# Changing a minibinder against a DUF6980 protein

Our target is a DUF6980 domain-containing protein from Methylosinus.

Target sequence: MQKRYLLRLKRDEFCCDHLYRVITDGSFLVYDDEKREFLVLRPYAESADQLDYCPWCASRMPASLNDAWYAAVEKSIPNFDEFSTPRAQIPLAFRSSAWWKKQKL

Starting binder: QSNISFLGYSILFIVVPVNEDGSDDEYIVVQKISPDGSRPATLTEEELQEILEKAKEWGESEELIKKVEKEAKKFLPQ

This is the structural model for those sequences.
Amino acid sequence: MQKRYLLRLKRDEFCCDHLYRVITDGSFLVYDDEKREFLVLRPYAESADQLDYCPWCASRMPASLNDAWYAAVEKSIPNFDEFSTPRAQIPLAFRSSAWWKKQKL
Amino acid sequence: QSNISFLGYSILFIVVPVNEDGSDDEYIVVQKISPDGSRPATLTEEELQEILEKAKEWGESEELIKKVEKEAKKFLPQ
Repeated sequence: MQKRYLLRLKRDEFCCDHLYRVITDGSFLVYDDEKREFLVLRPYAESADQLDYCPWCASRMPASLNDAWYAAVEKSIPNFDEFSTPRAQIPLAFRSSAWWKKQKL
Repeated sequence: QSNISFLGYSILFIVVPVNEDGSDDEYIVVQKISPDGSRPATLTEEELQEILEKAKEWGESEELIKKVEKEAKKFLPQ
């Protein structure tokens, strides 16, 4: 799992107060703003399960942008490798939610 | 808002309100997930500088960046 250091979280971007509080309180449920993913951490593993529905209000979570993120970054950086390419080489918009908000995805 | 140990991870989670009135409408969050749950997560000096640089590149106010720095410095190794 790649480290994530800095997030900008706005209440109106989440389906309900409970989800927002869980994300902002820190727990087993993490938000990846670059790929718009809600991830449930697995015990002792480097992977997580994607949350498809909010367990509190039952709203459908937005679709993951994982594949789109890699496709867009790979167009900008030929031979991009998530583990070896320095993060600073990734355009700033792709290091936050900006790239998908600009496209209104 | 601190270090927690969960399912073999250590999670550093620092929450800084964006609004000065303390409203919960918007937060800046520093989050680091470390795969070694037997030790509290810390920040390196390099990680701290990367966090501050990203906040500057986002165009965050100097006041907010200083708040983030003040809180995050508490988690540097002693």

Every structure and outcome here is computed, and none is measured.

## Leu7Gly + Val15Gln

Making Leu7Gly + Val15Gln in the binder is predicted to strengthen binding. Loop residue 7 loses its backbone hydrogen bond to target Tyr44, but neighbouring Gly8 gains one to target Pro43, perhaps because glycine frees the loop. In strand 2, Gln15 hydrogen-bonds to the backbone of target Thr24 and Asp25, which valine's side chain cannot do. Either change could be responsible, and we carry both forward as the reference, our best design so far.

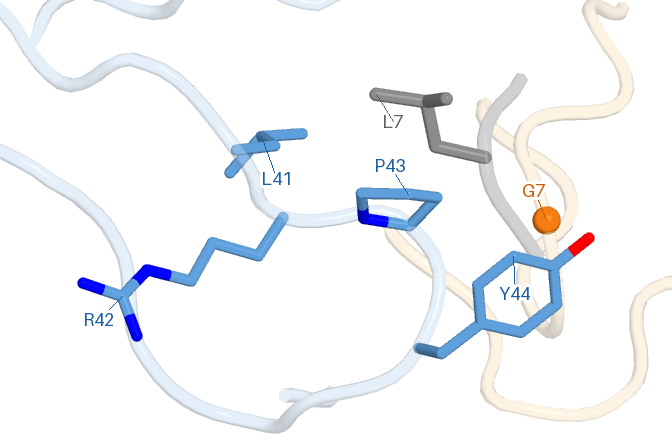
Leu7Gly, with the old side chain gray, the new residue orange and target Leu41 through Tyr44 blue. These views use one predicted model apiece and draw its polar contacts as dashes; the description keeps to bonds found in a majority of the models.

## Gly7Lys + Tyr9Ile

Gly7Lys + Tyr9Ile ranks far lower. In the reference, binder Tyr9 lies against target Pro43 and Ala45 and hydrogen-bonds to the latter's backbone. Isoleucine lacks both ring and hydroxyl, and lysine may constrain the loop, but this mutant cannot be placed reliably enough to tell.

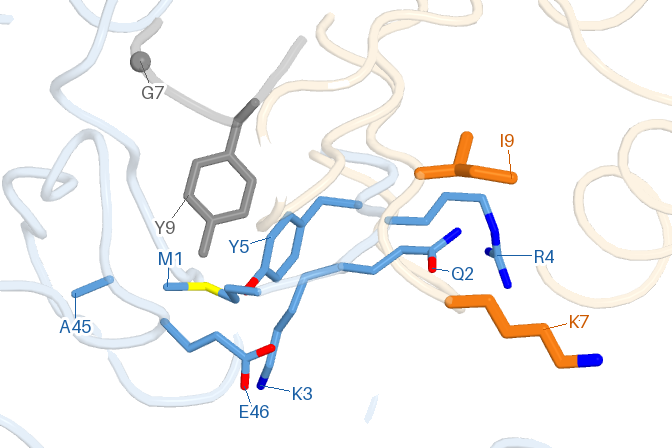
Tyr9Ile and Gly7Lys, laid onto the reference pose near target Ala45 and Glu46.

## Tyr27Asp + Glu60Leu

Tyr27Asp + Glu60Leu is predicted to destabilize the complex severely. Binder Tyr27, in strand 3, normally pairs its backbone with target Leu9 and touches target Thr24, while loop residue Glu60 forms a salt bridge with target Arg8. No dependable pose emerges, possibly because aspartate suits strands poorly and leucine cannot pair with a charge.

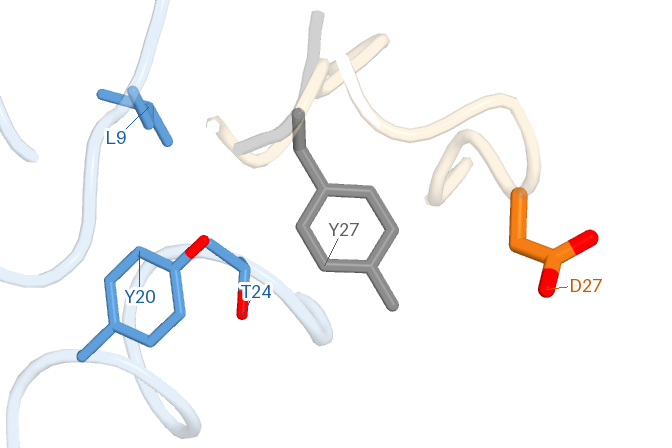
Tyr27Asp, laid onto the reference pose beside target Leu9, Tyr20 and Thr24.

## Phe13Leu + Gln31Arg + Ile33Leu + Glu47Lys

The mutant Phe13Leu + Gln31Arg + Ile33Leu + Glu47Lys is a poorer predicted binder. Leu13 still meets target Gly26 and Arg31 keeps the backbone bond to target Tyr5, but Leu33 only grazes target Leu41. Lys47 moves from target Arg4 to Tyr5, and binder Glu50 loses its salt bridge to that arginine. Added positive charge may be unwelcome here.

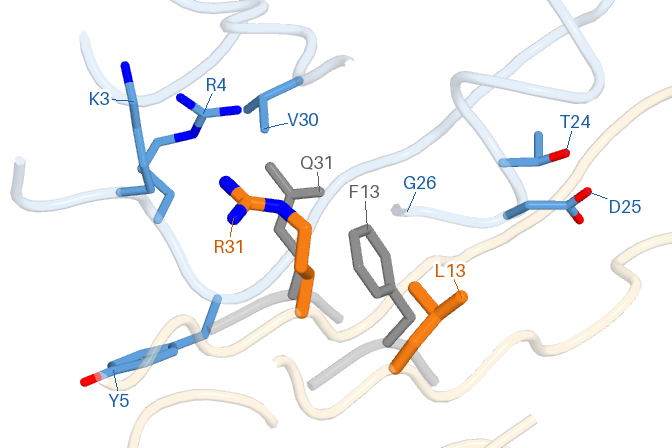
Gln31Arg and Phe13Leu, with target Tyr5, Asp25, Gly26 and Val30.

## Lys54Met + Glu57Phe

Lys54Met + Glu57Phe is predicted to boost binding greatly. Both positions sit in the binder's first helix, where Lys54 holds a positive charge near target Arg87. Methionine removes that charge and nestles against target Leu6, Leu92, Arg95 and Ser96. Phe57 gives up a salt bridge to target Arg95 but covers target Leu92 and Ala93. This patch appears to prefer nonpolar partners, and both changes enter the reference.

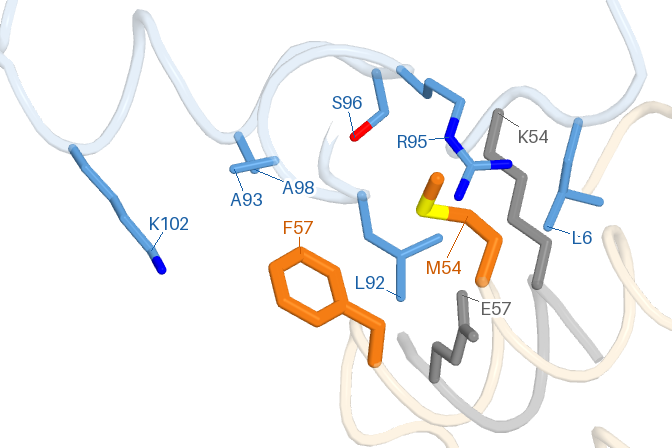
Lys54Met and Glu57Phe, with target Leu6, Leu92, Ala93, Arg95 and Ser96.

## Gly7Tyr + Tyr9Asn

With Gly7Tyr + Tyr9Asn, the design ranks much lower. The binder shifts: Tyr7 meets target Glu46, but Asn9 loses the old ring's contacts with target Pro43 and Ala45, and binder Phe6 leaves target Leu41 through Pro43. A ring at position 7 apparently cannot replace one at 9.

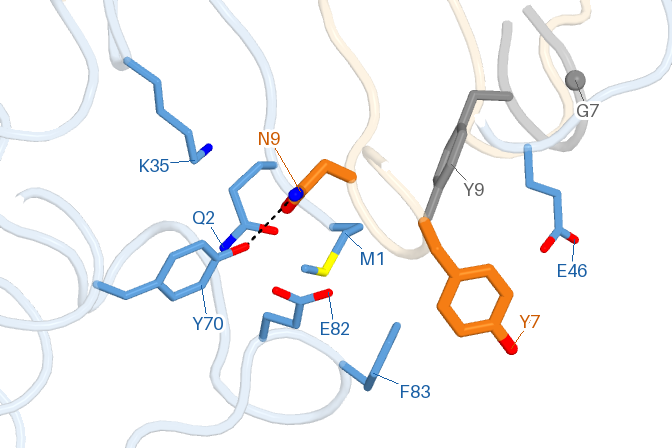
Tyr9Asn and Gly7Tyr near target Glu46 and Glu82, with the old binder laid onto the new pose.

## Val29Glu + Glu47Ser

Val29Glu + Glu47Ser is predicted to weaken binding sharply. Its placement is uncertain, so we reason from the reference. There, binder Val29 pairs its backbone with target Leu7 and rests against target Leu7 and Leu9, while Glu47 hardly reaches the target. A charge among those leucines is the likelier cause.

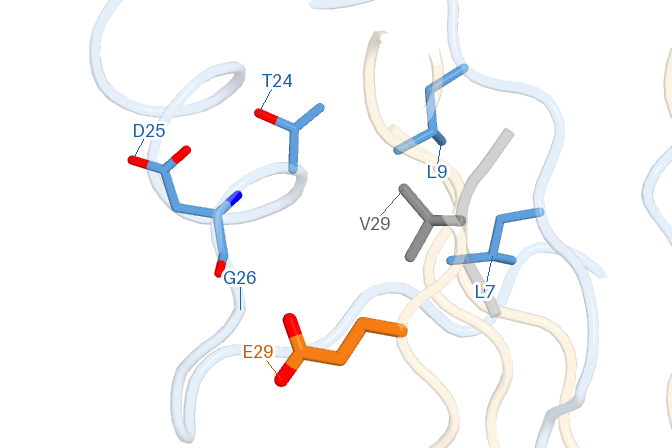
Val29Glu, laid onto the reference pose beside target Leu7 and Leu9.

## Ile28Lys + Glu50Gln

Ile28Lys + Glu50Gln gives a far poorer predicted binder, with no trustworthy pose. In the reference, binder Ile28 lies against target Leu6 and Arg8, whereas Glu50 has no lasting contact. Lysine plausibly spoils a nonpolar fit and repels the arginine.

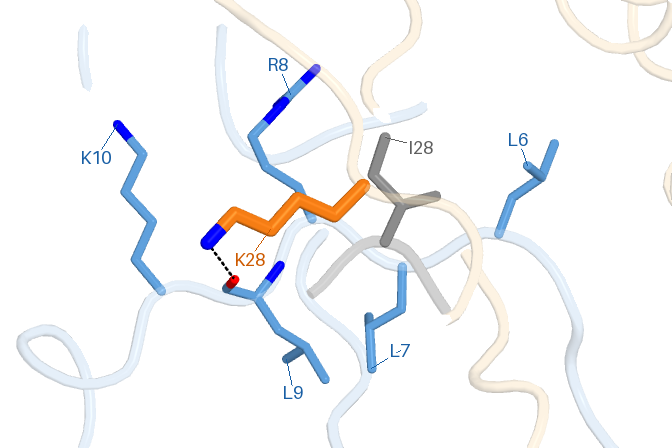
Ile28Lys, with target Leu6 through Lys10.

## Phe6Lys + Trp58Met

Phe6Lys + Trp58Met is predicted to diminish binding. Binder Phe6, in strand 1, spans target Phe28 and Leu41 through Pro43, and lysine keeps only Phe28. On the helix, Trp58 spans target Leu6 through Arg8 and Ser96, and methionine keeps only Leu6. Flexible chains seem to cover these surfaces less well than broad rings.

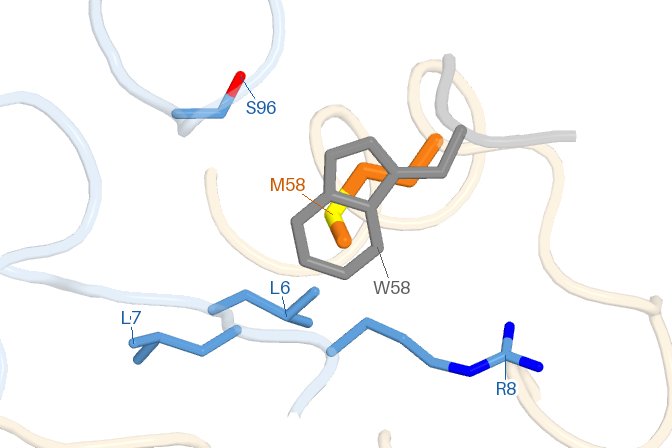
Trp58Met, with target Leu6, Leu7, Arg8 and Ser96.

## Gln15Ala + Ala55Leu

Gln15Ala + Ala55Leu ranks about level with the reference. Ala15 gives up the hydrogen bonds to target Thr24 and Asp25, while Leu55 reaches from the helix to target Leu6. The effects may cancel, or both may be small. We keep neither change.

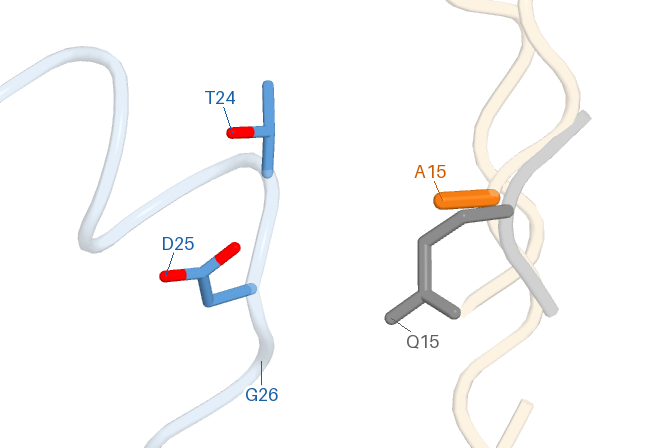
Gln15Ala, with target Thr24, Asp25 and Gly26.

## Phe13Asn + Met54Leu

Phe13Asn + Met54Leu leaves predicted binding essentially unchanged. In strand 2, Asn13 trades contact with target Ser27 for hydrogen bonds to the backbone of target Thr24 and Asp25. Leu54 retains target Leu6, Leu92 and Ser96, suggesting that another nonpolar chain can serve there. The reference stands.

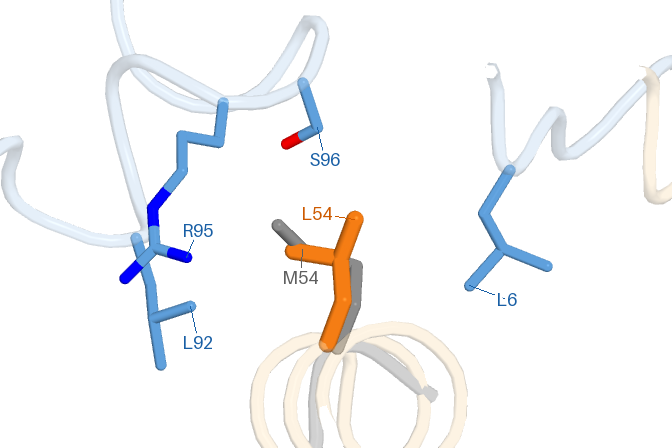
Met54Leu, with target Leu6, Leu92, Arg95 and Ser96.

## Phe6Glu + Glu53Gln

Phe6Glu + Glu53Gln is predicted to destabilize the complex greatly. Gln53 preserves the helix's contact with target Leu92, but Glu6 loses target Phe28 and Leu41 through Pro43. That points to position 6, where a carboxylate is probably a poor match for a largely nonpolar surface.

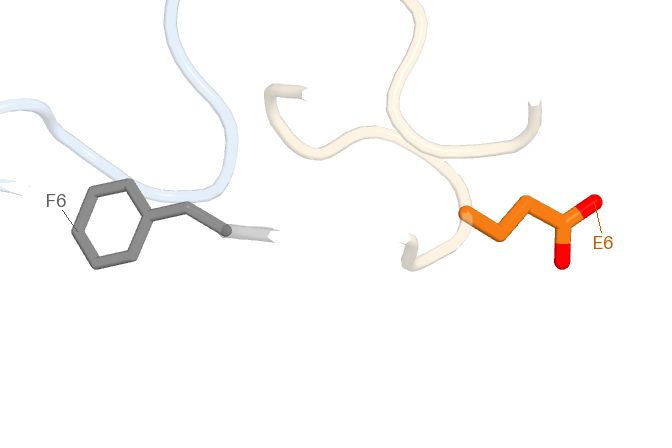
Phe6Glu, with the old binder laid onto the new pose and no target residue close enough to draw.

## Gly7Ala + Tyr27His + Glu50Gln + Glu53Ala

Gly7Ala + Tyr27His + Glu50Gln + Glu53Ala ranks far lower. Histidine may fit against target Thr24 less well than tyrosine, Ala53 may fall short of target Leu92, and Ala7 may stiffen the loop. The mutant has no reliable placement, so contacts cannot settle the cause.

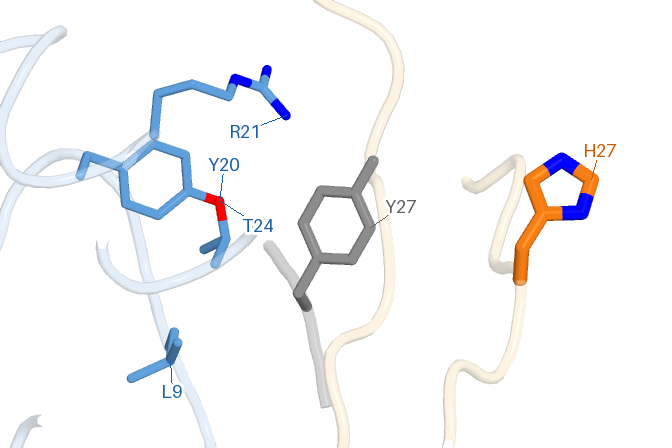
Tyr27His, laid onto the reference pose near target Leu9, Tyr20, Arg21 and Thr24.

## Phe6Tyr + Phe13Asn + Gln31Asn + Lys67Arg

Phe6Tyr + Phe13Asn + Gln31Asn + Lys67Arg is predicted to stabilize the complex. Tyr6 keeps a ring on target Phe28, though it leaves target Leu41 through Pro43. Nearby, binder Tyr9 takes up target Leu41 and Arg42, and Gly7 hydrogen-bonds to the backbone of target Tyr44. Asn13 bonds to the backbone of target Thr24, Asn31 stays paired with target Tyr5, and Arg67, in helix 2, makes no steady contact.

We have already seen Asn13 in a mutant with no net gain, and we cannot credit any single change. All four join the reference.

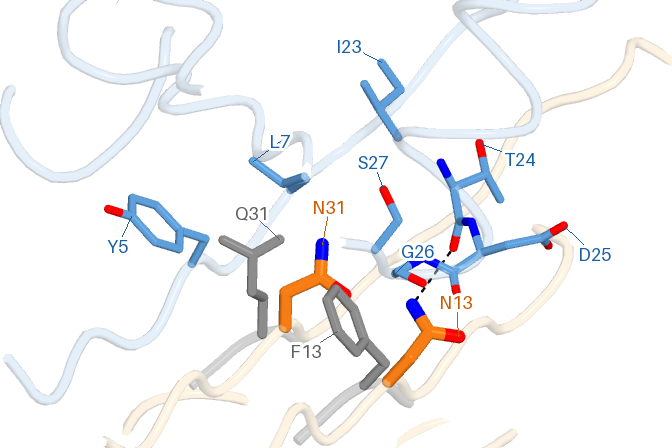
Gln31Asn and Phe13Asn, with target Tyr5, Thr24, Asp25 and Gly26.

## Gln15Thr + Phe57Ile

Gln15Thr + Phe57Ile is a poorer predicted binder. Thr15 hydrogen-bonds to target Thr24 instead of Asp25, and Ile57 holds target Leu92 but loses Ala93. Since an earlier mutant tolerates alanine at 15, the missing ring is the stronger suspect, though neither change is tested alone.

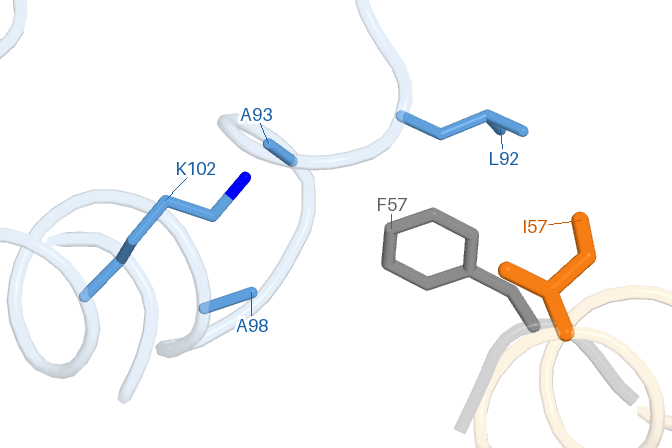
Phe57Ile, with target Leu92 and Ala93.

## Gly7Met + Ile11Met + Asp25Asn + Trp58Asp

Gly7Met + Ile11Met + Asp25Asn + Trp58Asp is predicted to diminish binding drastically. The binder adopts a different pose. Met7 loses the backbone bond to target Tyr44, and Met11 moves from target Ser27 to Leu41. The binder's loop residue 25 lets go of target Arg11, Tyr20 and its salt-bridge partner Arg21. Asp58 pairs with target Arg87 and Arg95, but these new salt bridges apparently cannot offset the lost tryptophan surface and loop contacts.

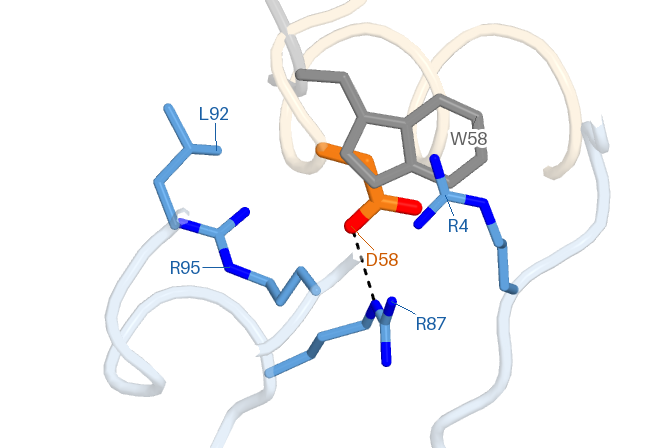
Trp58Asp near target Arg87 and Arg95, with the old binder laid onto the new pose.

## Pro35Asn + Ala55Leu

Pro35Asn + Ala55Leu ranks about the same as the reference. Loop residue Asn35 gains a hydrogen bond to the backbone of target Met1 but loses target Gln2. Leu55 again reaches target Leu6, again without a net gain, so neither change is kept.

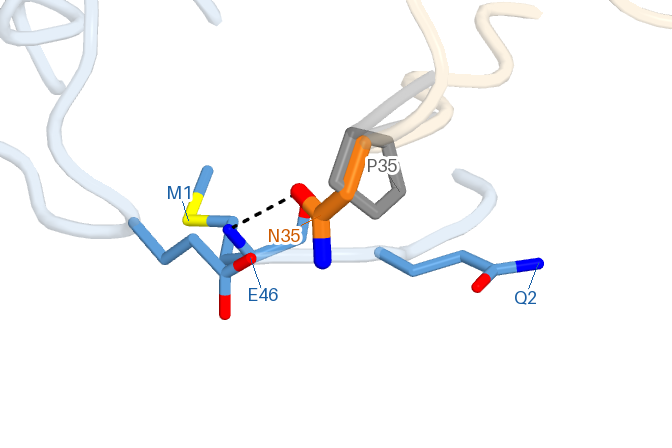
Pro35Asn, with target Met1, Gln2 and Glu46.

## What this target wants

The best design carries Phe6Tyr + Leu7Gly + Phe13Asn + Val15Gln + Gln31Asn + Lys54Met + Glu57Phe + Lys67Arg. It ranks far higher than the start, and its interface is predicted with confidence.

Final binder: QSNISYGGYSILNIQVPVNEDGSDDEYIVVNKISPDGSRPATLTEEELQEILEMAKFWGESEELIKRVEKEAKKFLPQ

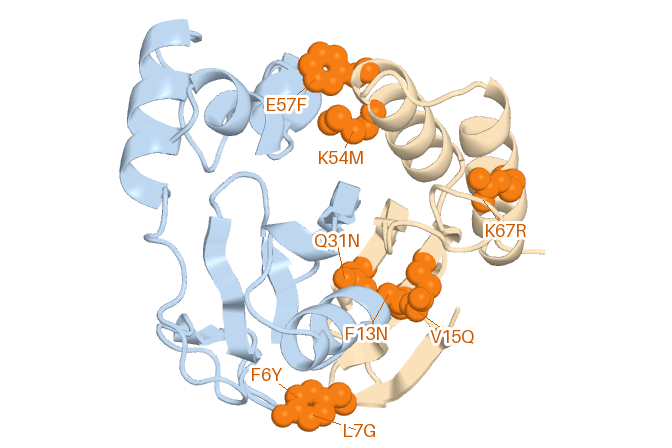
The final complex, with the target pale blue, the binder pale orange and side chains that differ from the start as orange spheres.

The predictions favor a binder strand that pairs its backbone with target Lys3 through Leu9, using Tyr27 and nonpolar side chains at 28, 29 and 33. Beside it, they favor a helix with methionine or leucine at 54 and aromatic rings at 57 and 58, covering the patch around target Leu6, Leu92 and Ser96. Acidic binder residues at 25, 26, 47, 50 and 60 complement the target's arginines.

Elsewhere on the binder, the preferred pattern is a ring at 6, glycine at 7, tyrosine at 9, and amides at 13 and 15 facing target Thr24 and Asp25, though those two positions look more forgiving.

Because the changes always come in groups, each preference is an inference. With that caution, the predictions favor avoiding charge at binder positions 6, 27, 28, 29, 54 and 58, and keeping the rings that cover the target's nonpolar surfaces.